Interviewer: Let's start with the surface. What does the binder cover on this target, an XRE family transcriptional regulator from Butyricimonas? The target sequence is: MKTKVQLYTSEKAKQYRLDADMSLRYLGDCLNVSHTFIHDVEDPEKDQAYNLNHINELAKIFKCTLWDFIPEKPL
And the starting nanobody is: QVQLVESGGGSVQPGESLRLSCQASGRPVSQLTIAWYRQAPGKQRELVARIMKRGSINYGDSAWGRFTISRDNTRNTVYLQMTSLNVEDTAVYYCNGYYYERNDKLEVYEYWGRGTQVTVSS

In silico complex, binder last:
Amino acid sequence: MKTKVQLYTSEKAKQYRLDADMSLRYLGDCLNVSHTFIHDVEDPEKDQAYNLNHINELAKIFKCTLWDFIPEKPL
Amino acid sequence: QVQLVESGGGSVQPGESLRLSCQASGRPVSQLTIAWYRQAPGKQRELVARIMKRGSINYGDSAWGRFTISRDNTRNTVYLQMTSLNVEDTAVYYCNGYYYERNDKLEVYEYWGRGTQVTVSS
């Protein structure tokens, strides 16, 4: 099960992926992970979560700040 | 070419309300992520609210519980309804808009309005 902060990060990244009309495979290729990993990270019922290196790469890919994926206050 | 034009700024007293408008042209607002930023003198520009292309909304800490962002696709306009204003809300408010486009790689196209002044004083 994902923690509350992992769910926050997954939801924000999904918002950015969908806003960019990006497929699971495309984002997976950008992050050098499988599309299955992206699918599972976006599934709230799965344990998979982005790590800090992934979050750094997401900010580069979407040309935004790491703070877009990390809540300001602890959850 | 996208253009963003802010309006609705002005001077109000503490506790009053104001609605800002950001009218877009060149692209439907349903195909843009639109945000309101503000900058007070001597401070960094900060996010107030963002409404993403698919409808997700994010609020900055300064707006929590007092401001509401909304979108009217028919008027091609995004609104920021501000309530319970205080002197700390005095700033220039900027409309920001962007969208992604995939060619060989992901590109972002970002636009800024000129800003509208909001002044809260007793």

Designer: It covers a mostly helical face. One stretch, from E11 to D21, is rich in polar and charged side chains: K12, Q15, D19, D21. Beside it lies a greasier patch formed by A20, M22, Y26, I61 and F62, with K63 at its edge. In the starting model, CDR2 lies along the polar stretch and CDR3 covers the greasy patch. Binder residues are counted straight along the chain. The structures and binding effects here are all computed estimates, and only experiments could confirm them.

Interviewer: The first design carries two mutations, N58→H in CDR2 and Y100→H in CDR3. Do they help or harm binding?

Designer: They harm it, badly, by prediction. In the starting nanobody, N58 H-bonds to the target's K12, while Y100 packs on Y16, A20 and F62 and H-bonds to the backbone of F62. With both changed, the model gives no reliable placement for either histidine. Histidine is a smaller, more polar ring than tyrosine, which may suit the greasy patch less, but the pair can't be separated. The starting nanobody remains the best design so far.

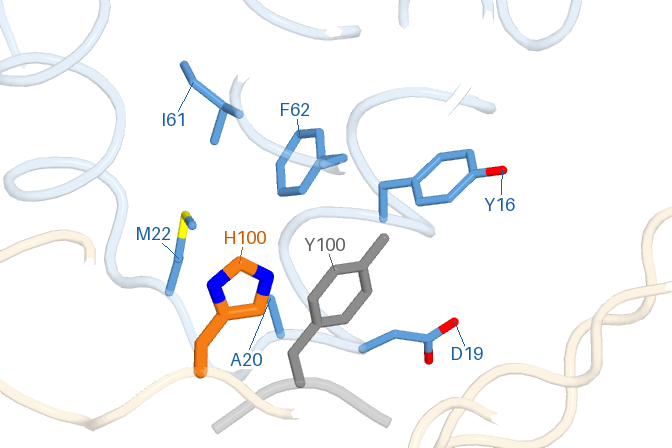
Close-up of Y100→H, with the old side chain gray, the new one orange, and target residues Y16, D19, A20, M22, I61 and F62 blue. Only one of the repeated predictions is pictured each time, with dashes for its possible hydrogen bonds; only those that persist from model to model count as bonds in the text.

Interviewer: Next, L106→Y, also in CDR3. Stronger or weaker?

Designer: Weaker, the model predicts. L106 packs on the target's A20, M22 and F62, and its backbone H-bonds to K63. The tyrosine's position is too uncertain to read contacts from. A plausible reason is size: tyrosine is much bulkier than leucine. The mutation is dropped.

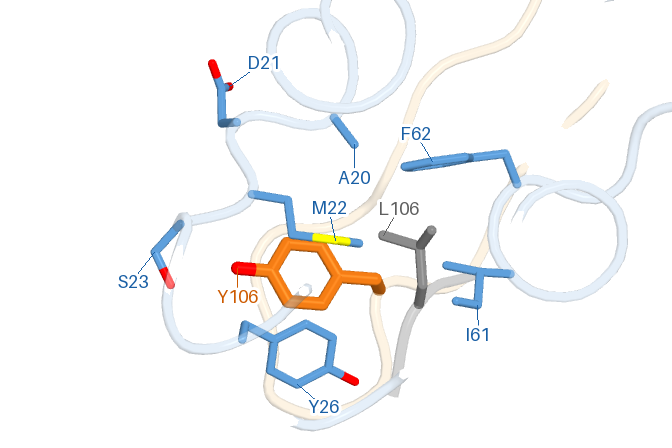
Close-up of L106→Y near target residues A20, D21, M22, S23, Y26, I61 and F62.

Interviewer: Would T33→L, in CDR1, give a better binder than the best design so far?

Designer: No, a worse one is expected. T33 H-bonds to the target's D19. Leucine's side chain can't H-bond at all, so losing that partner probably costs something, although the model doesn't place the leucine with confidence. T33 stays.

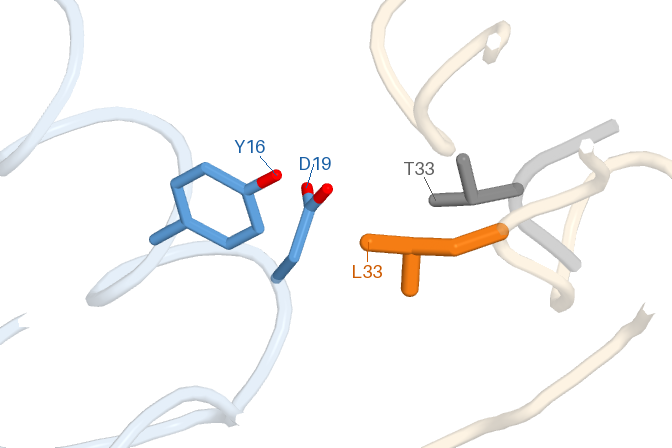
Close-up of T33→L near target residues Y16 and D19.

Interviewer: Now a CDR2 pair, S56→F with N58→D. What would you expect against the target?

Designer: Much stronger binding, by prediction. S56 packs only on Q15, whereas F56 reaches both K12 and Q15. N58 has an H-bond to K12, and D58 replaces it with a salt bridge. Negative aspartate suits positive K12, and the larger phenylalanine offers more surface, but this design can't say which matters more. Both mutations carry forward in the new best design so far.

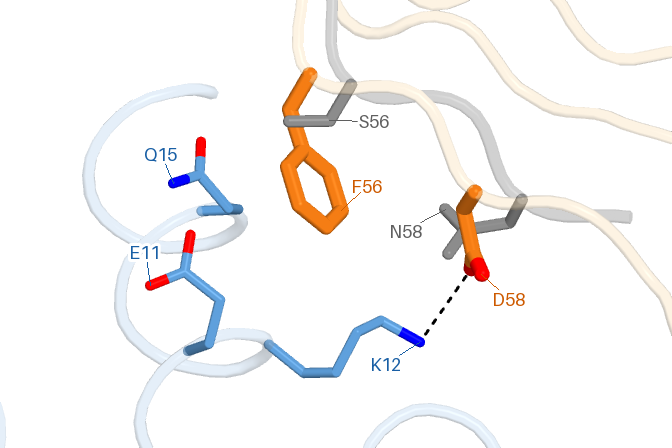
Close-up of S56→F and N58→D near target residues E11, K12 and Q15.

Interviewer: Back to CDR3 with Y100→A. How does it compare with the best design so far?

Designer: Likely much impaired. Y100 now packs on A20 and F62 and still H-bonds to the backbone of F62. Alanine has neither the ring nor the hydroxyl, so both kinds of contact are probably lost, though its placement is unclear. Y100 stays.

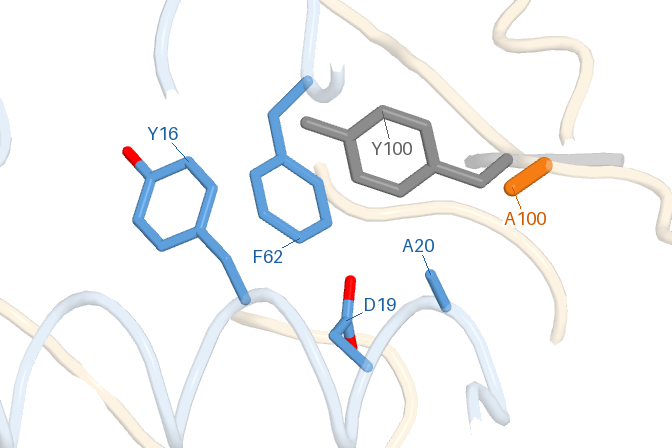
Close-up of Y100→A near target residues Y16, D19, A20 and F62.

Interviewer: And Y100→F, which keeps the ring. Does it help or harm?

Designer: It harms binding, again by a large predicted margin. F100 packs on Y16, D19, A20 and F62, so the packing is intact or even broader. What disappears is the H-bond to the backbone of F62, because phenylalanine has no hydroxyl. That suggests the ring alone isn't enough here. Y100 is kept.

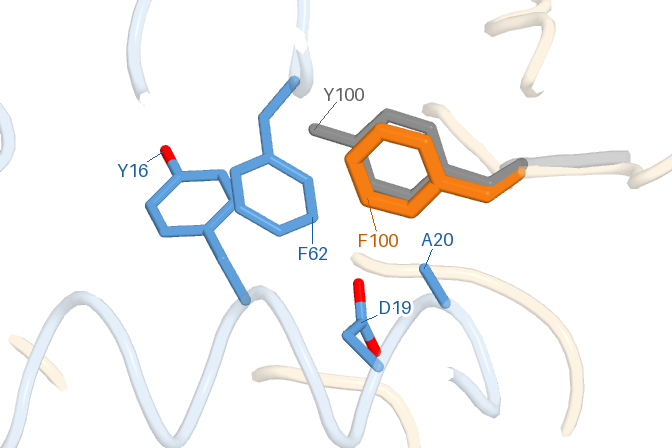
Close-up of Y100→F near target residues Y16, D19, A20 and F62.

Interviewer: M52→F, in CDR2. Stronger or weaker?

Designer: Stronger, by a plain predicted margin. M52 packs on Q15, Y16 and D19, while F52 packs on K12, Q15 and Y16. Elsewhere, Y98 gains an H-bond to D19, though L106's backbone loses its H-bond to K63. An aromatic ring beside Y16 and K12 is probably a good match. F52 joins F56 and D58 in the best design so far.

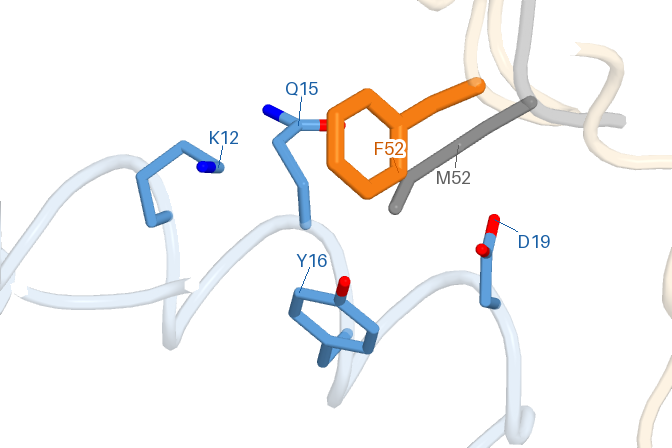
Close-up of M52→F near target residues K12, Q15, Y16 and D19.

Interviewer: Would F56→Q together with V108→Y, in CDR3, give a better binder?

Designer: No, a much worse one is predicted. F56 packs on E11 and Q15, but Q56 touches only Q15. At 108, valine and tyrosine both pack on K63. The contacts therefore point towards the loss at 56, without proving it, since the two changes came together. Neither is kept.

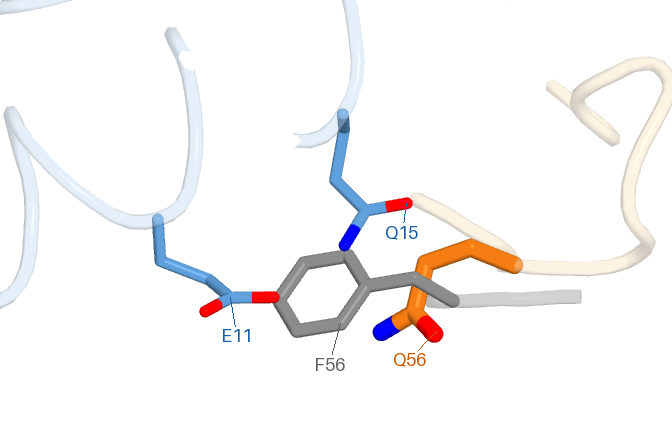
Close-up of F56→Q near target residues E11 and Q15.

Interviewer: F56→I by itself, then. What would you expect?

Designer: Much weaker binding, the model says. I56 keeps Q15 but loses E11, and R50 loses its salt bridge with D68. Isoleucine is as greasy as one could ask, so greasiness alone doesn't seem to be enough; the aromatic ring probably matters. F56 remains.

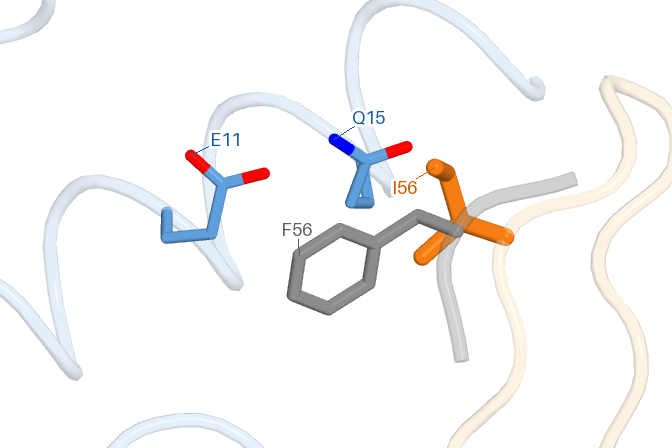
Close-up of F56→I near target residues E11 and Q15.

Interviewer: How does K53→N, in CDR2, compare with the best design so far?

Designer: Likely impaired, though not among the largest predicted drops. K53 packs on and H-bonds with D19 and forms a salt bridge with D21. N53 still packs on and H-bonds with D19, but the salt bridge is gone. Asparagine is uncharged, which probably explains the loss. K53 stays.

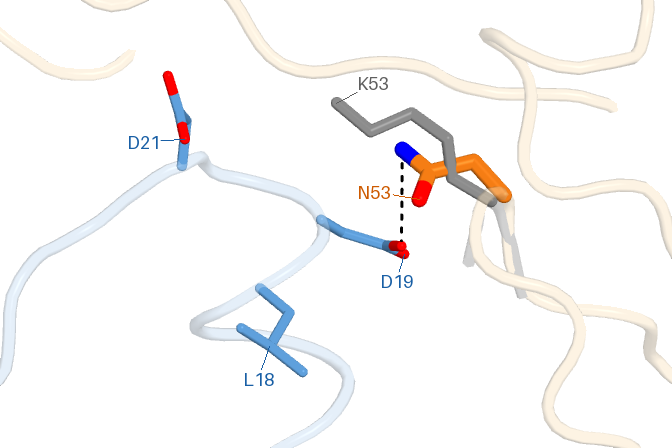
Close-up of K53→N near target residues L18, D19 and D21.

Interviewer: E107→P, in CDR3, where the residue hardly meets the target. Help or harm?

Designer: Harm, and a lot of it, by prediction. Both E107 and P107 only graze K63, so direct contact doesn't explain the result. Losses appear elsewhere: Y98's H-bond to D19, L106's packing on M22 and F52's on K12. Proline stiffens a backbone, so it may disturb the loop. E107 is retained.

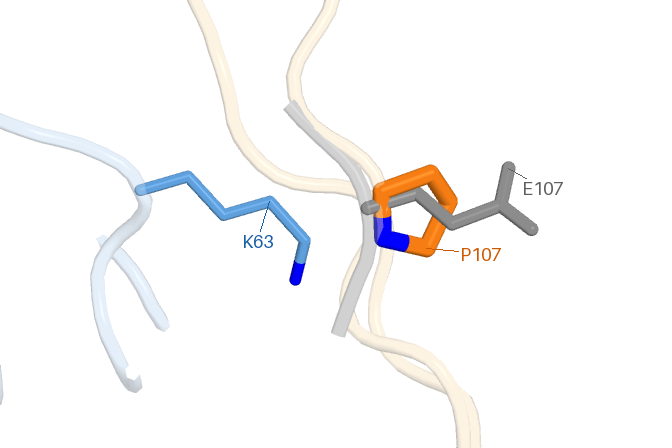
Close-up of E107→P near target residue K63.

Interviewer: Its neighbour, K105→G. Stronger or weaker?

Designer: Much weaker, according to the model. Neither K105 nor G105 holds a lasting contact with the target. Y98 loses its H-bond to D19, while L106's backbone regains one to K63. Glycine makes a backbone more flexible, which may unsettle the loop, but the contacts don't settle the question. K105 stays.

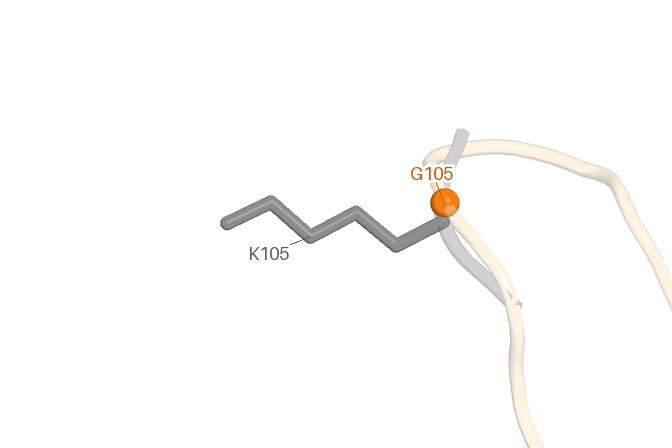
Close-up of K105→G, with no target residue close enough to be drawn.

Interviewer: Would K53→V plus Y100→V give a better binder?

Designer: No, a far worse one is expected. The pair puts at risk K53's contacts with D19 and D21, and Y100's packing plus its H-bond to the backbone of F62. Valine has no charge, ring or hydroxyl to replace them. Neither valine is placed reliably, and their shares can't be divided. Both are rejected.

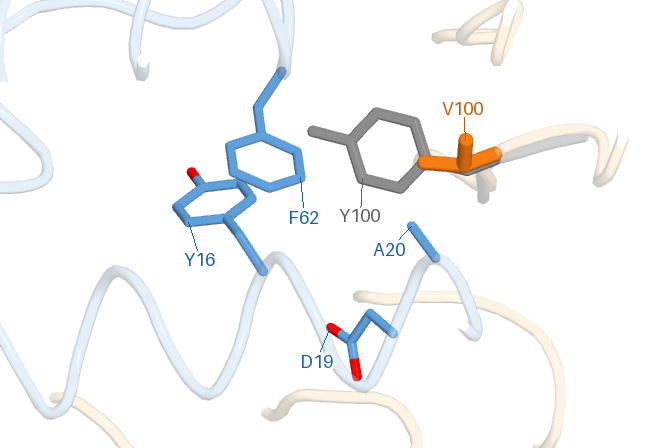
Close-up of Y100→V near target residues Y16, D19, A20 and F62.

Interviewer: F56→N in CDR2. What would you expect?

Designer: Much weaker binding, by prediction. N56 still packs on Q15 but no longer on E11. R54 and L106 each gain an H-bond, yet R102 loses one to the backbone of D21. Asparagine is small and polar, probably a poor stand-in for the ring. F56 holds its place.

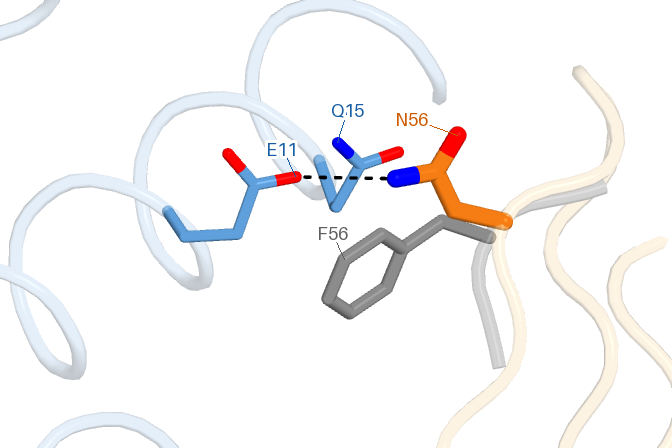
Close-up of F56→N near target residues E11 and Q15.

Interviewer: Y98→I with L106→I, both in CDR3. How do they compare with the best design so far?

Designer: Likely much impaired. I98 loses Y98's H-bond to D19, since isoleucine's side chain can't form one. I106 packs on M22 and Y26, where L106 covers A20, M22 and F62. The model doesn't say which change hurts more. Both are discarded.

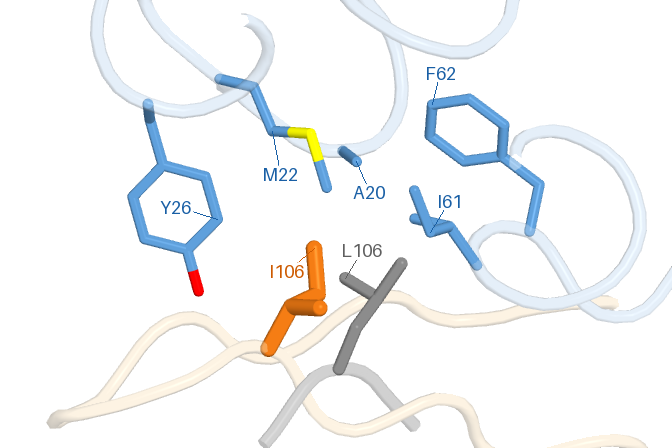
Close-up of L106→I near target residues A20, M22, Y26, I61 and F62.

Interviewer: Y98→G with Y100→F. Help or harm?

Designer: Harm, with a large predicted loss. G98 gives up the H-bond to D19. F100 keeps all of Y100's packing but not its H-bond to the backbone of F62. Two polar contacts vanish together, a likely reason, though their costs can't be split. Both tyrosines stay.

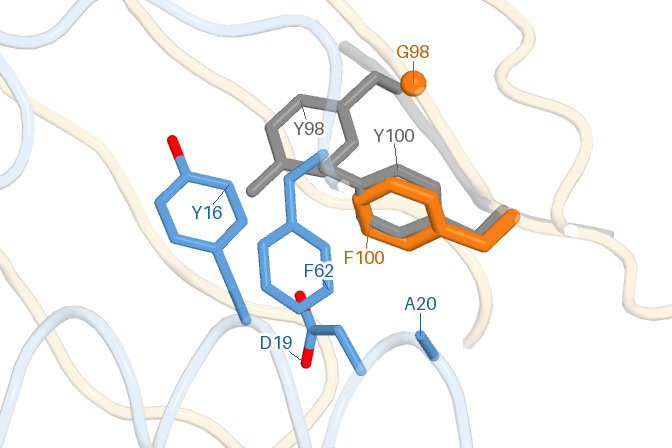
Close-up of Y100→F and Y98→G near target residues Y16, D19, A20 and F62.

Interviewer: R102→L, in CDR3. Stronger or weaker?

Designer: Neither; the prediction is about equal. R102 H-bonds to the backbone of A20 and D21 and packs on Y26. L102 loses those H-bonds but packs on M22 as well as Y26. Greasy contact probably makes up for the lost polar ones. With no gain, R102 is kept.

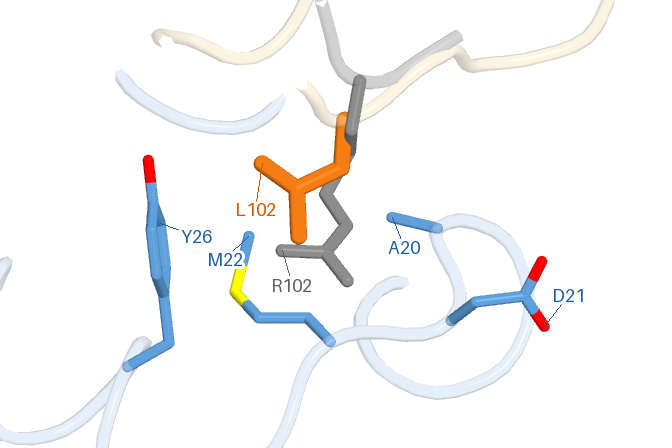
Close-up of R102→L near target residues A20, D21, M22 and Y26.

Interviewer: Would R54→S, in CDR2, give a better binder?

Designer: Yes, by a plain predicted margin. R54 packs on L18 and forms a salt bridge with D21. S54 gives up both and H-bonds to Q15 instead, and R50 also loses its salt bridge with D68. On paper that looks like a net loss, so the contacts don't explain the gain. S54 is carried forward.

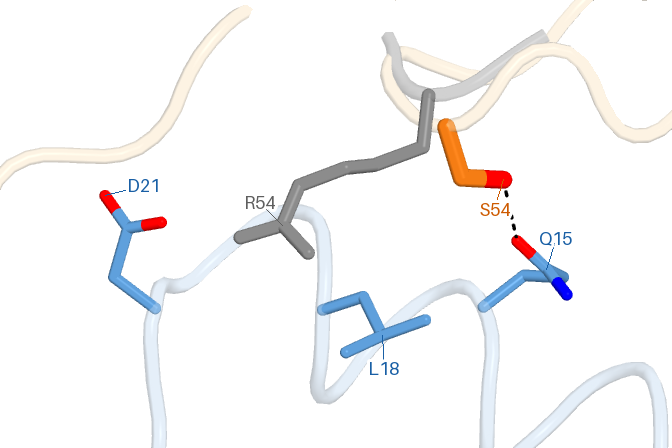
Close-up of R54→S near target residues Q15, L18 and D21.

Interviewer: So where does that leave the sequence?

Designer: The overall best carries M52→F, R54→S, S56→F and N58→D, and is predicted to bind far better than the starting nanobody. Its sequence is: QVQLVESGGGSVQPGESLRLSCQASGRPVSQLTIAWYRQAPGKQRELVARIFKSGFIDYGDSAWGRFTISRDNTRNTVYLQMTSLNVEDTAVYYCNGYYYERNDKLEVYEYWGRGTQVTVSS

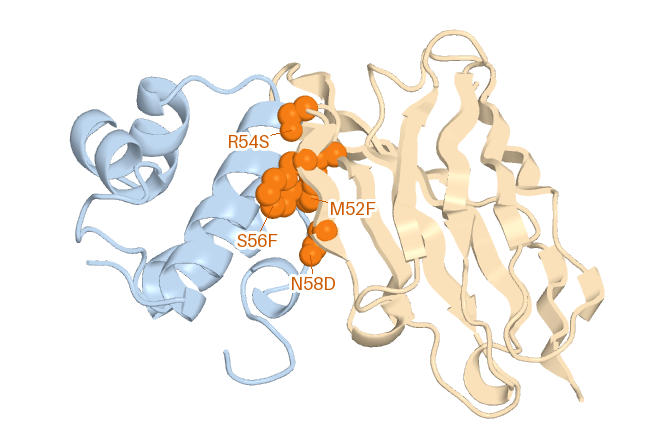
The whole final complex, with the target pale blue, the binder pale orange, and the side chains that differ from the start shown as orange spheres.

Interviewer: What does this target want from a binder?

Designer: The predictions favor aromatic rings in CDR2 at 52 and 56, lying over K12, Q15 and Y16, with 56 also meeting E11. Q, I and N all do much worse at 56, although Q was tried alongside another change. Negative D58 is a sensible partner for K12, but it was never tested apart from F56. Position 53 favors a positive lysine facing D19 and D21, and 33 favors a side chain that can H-bond to D19.

In CDR3, Y100 looks the most demanding: it seems to need both its ring and its hydroxyl, and H, A, F and V all fall far behind. L106 is favored over Y, and probably over I, on the greasy patch. Y98's H-bond to D19 seems worth keeping, though it was only changed in pairs. Position 102 tolerates R or L.

The predictions advise against swapping the rings at 56 and 100 for small or purely greasy side chains, and against P at 107 or G at 105, even though those residues scarcely meet the target. And S54 is a reminder that a contact list doesn't always foretell the outcome.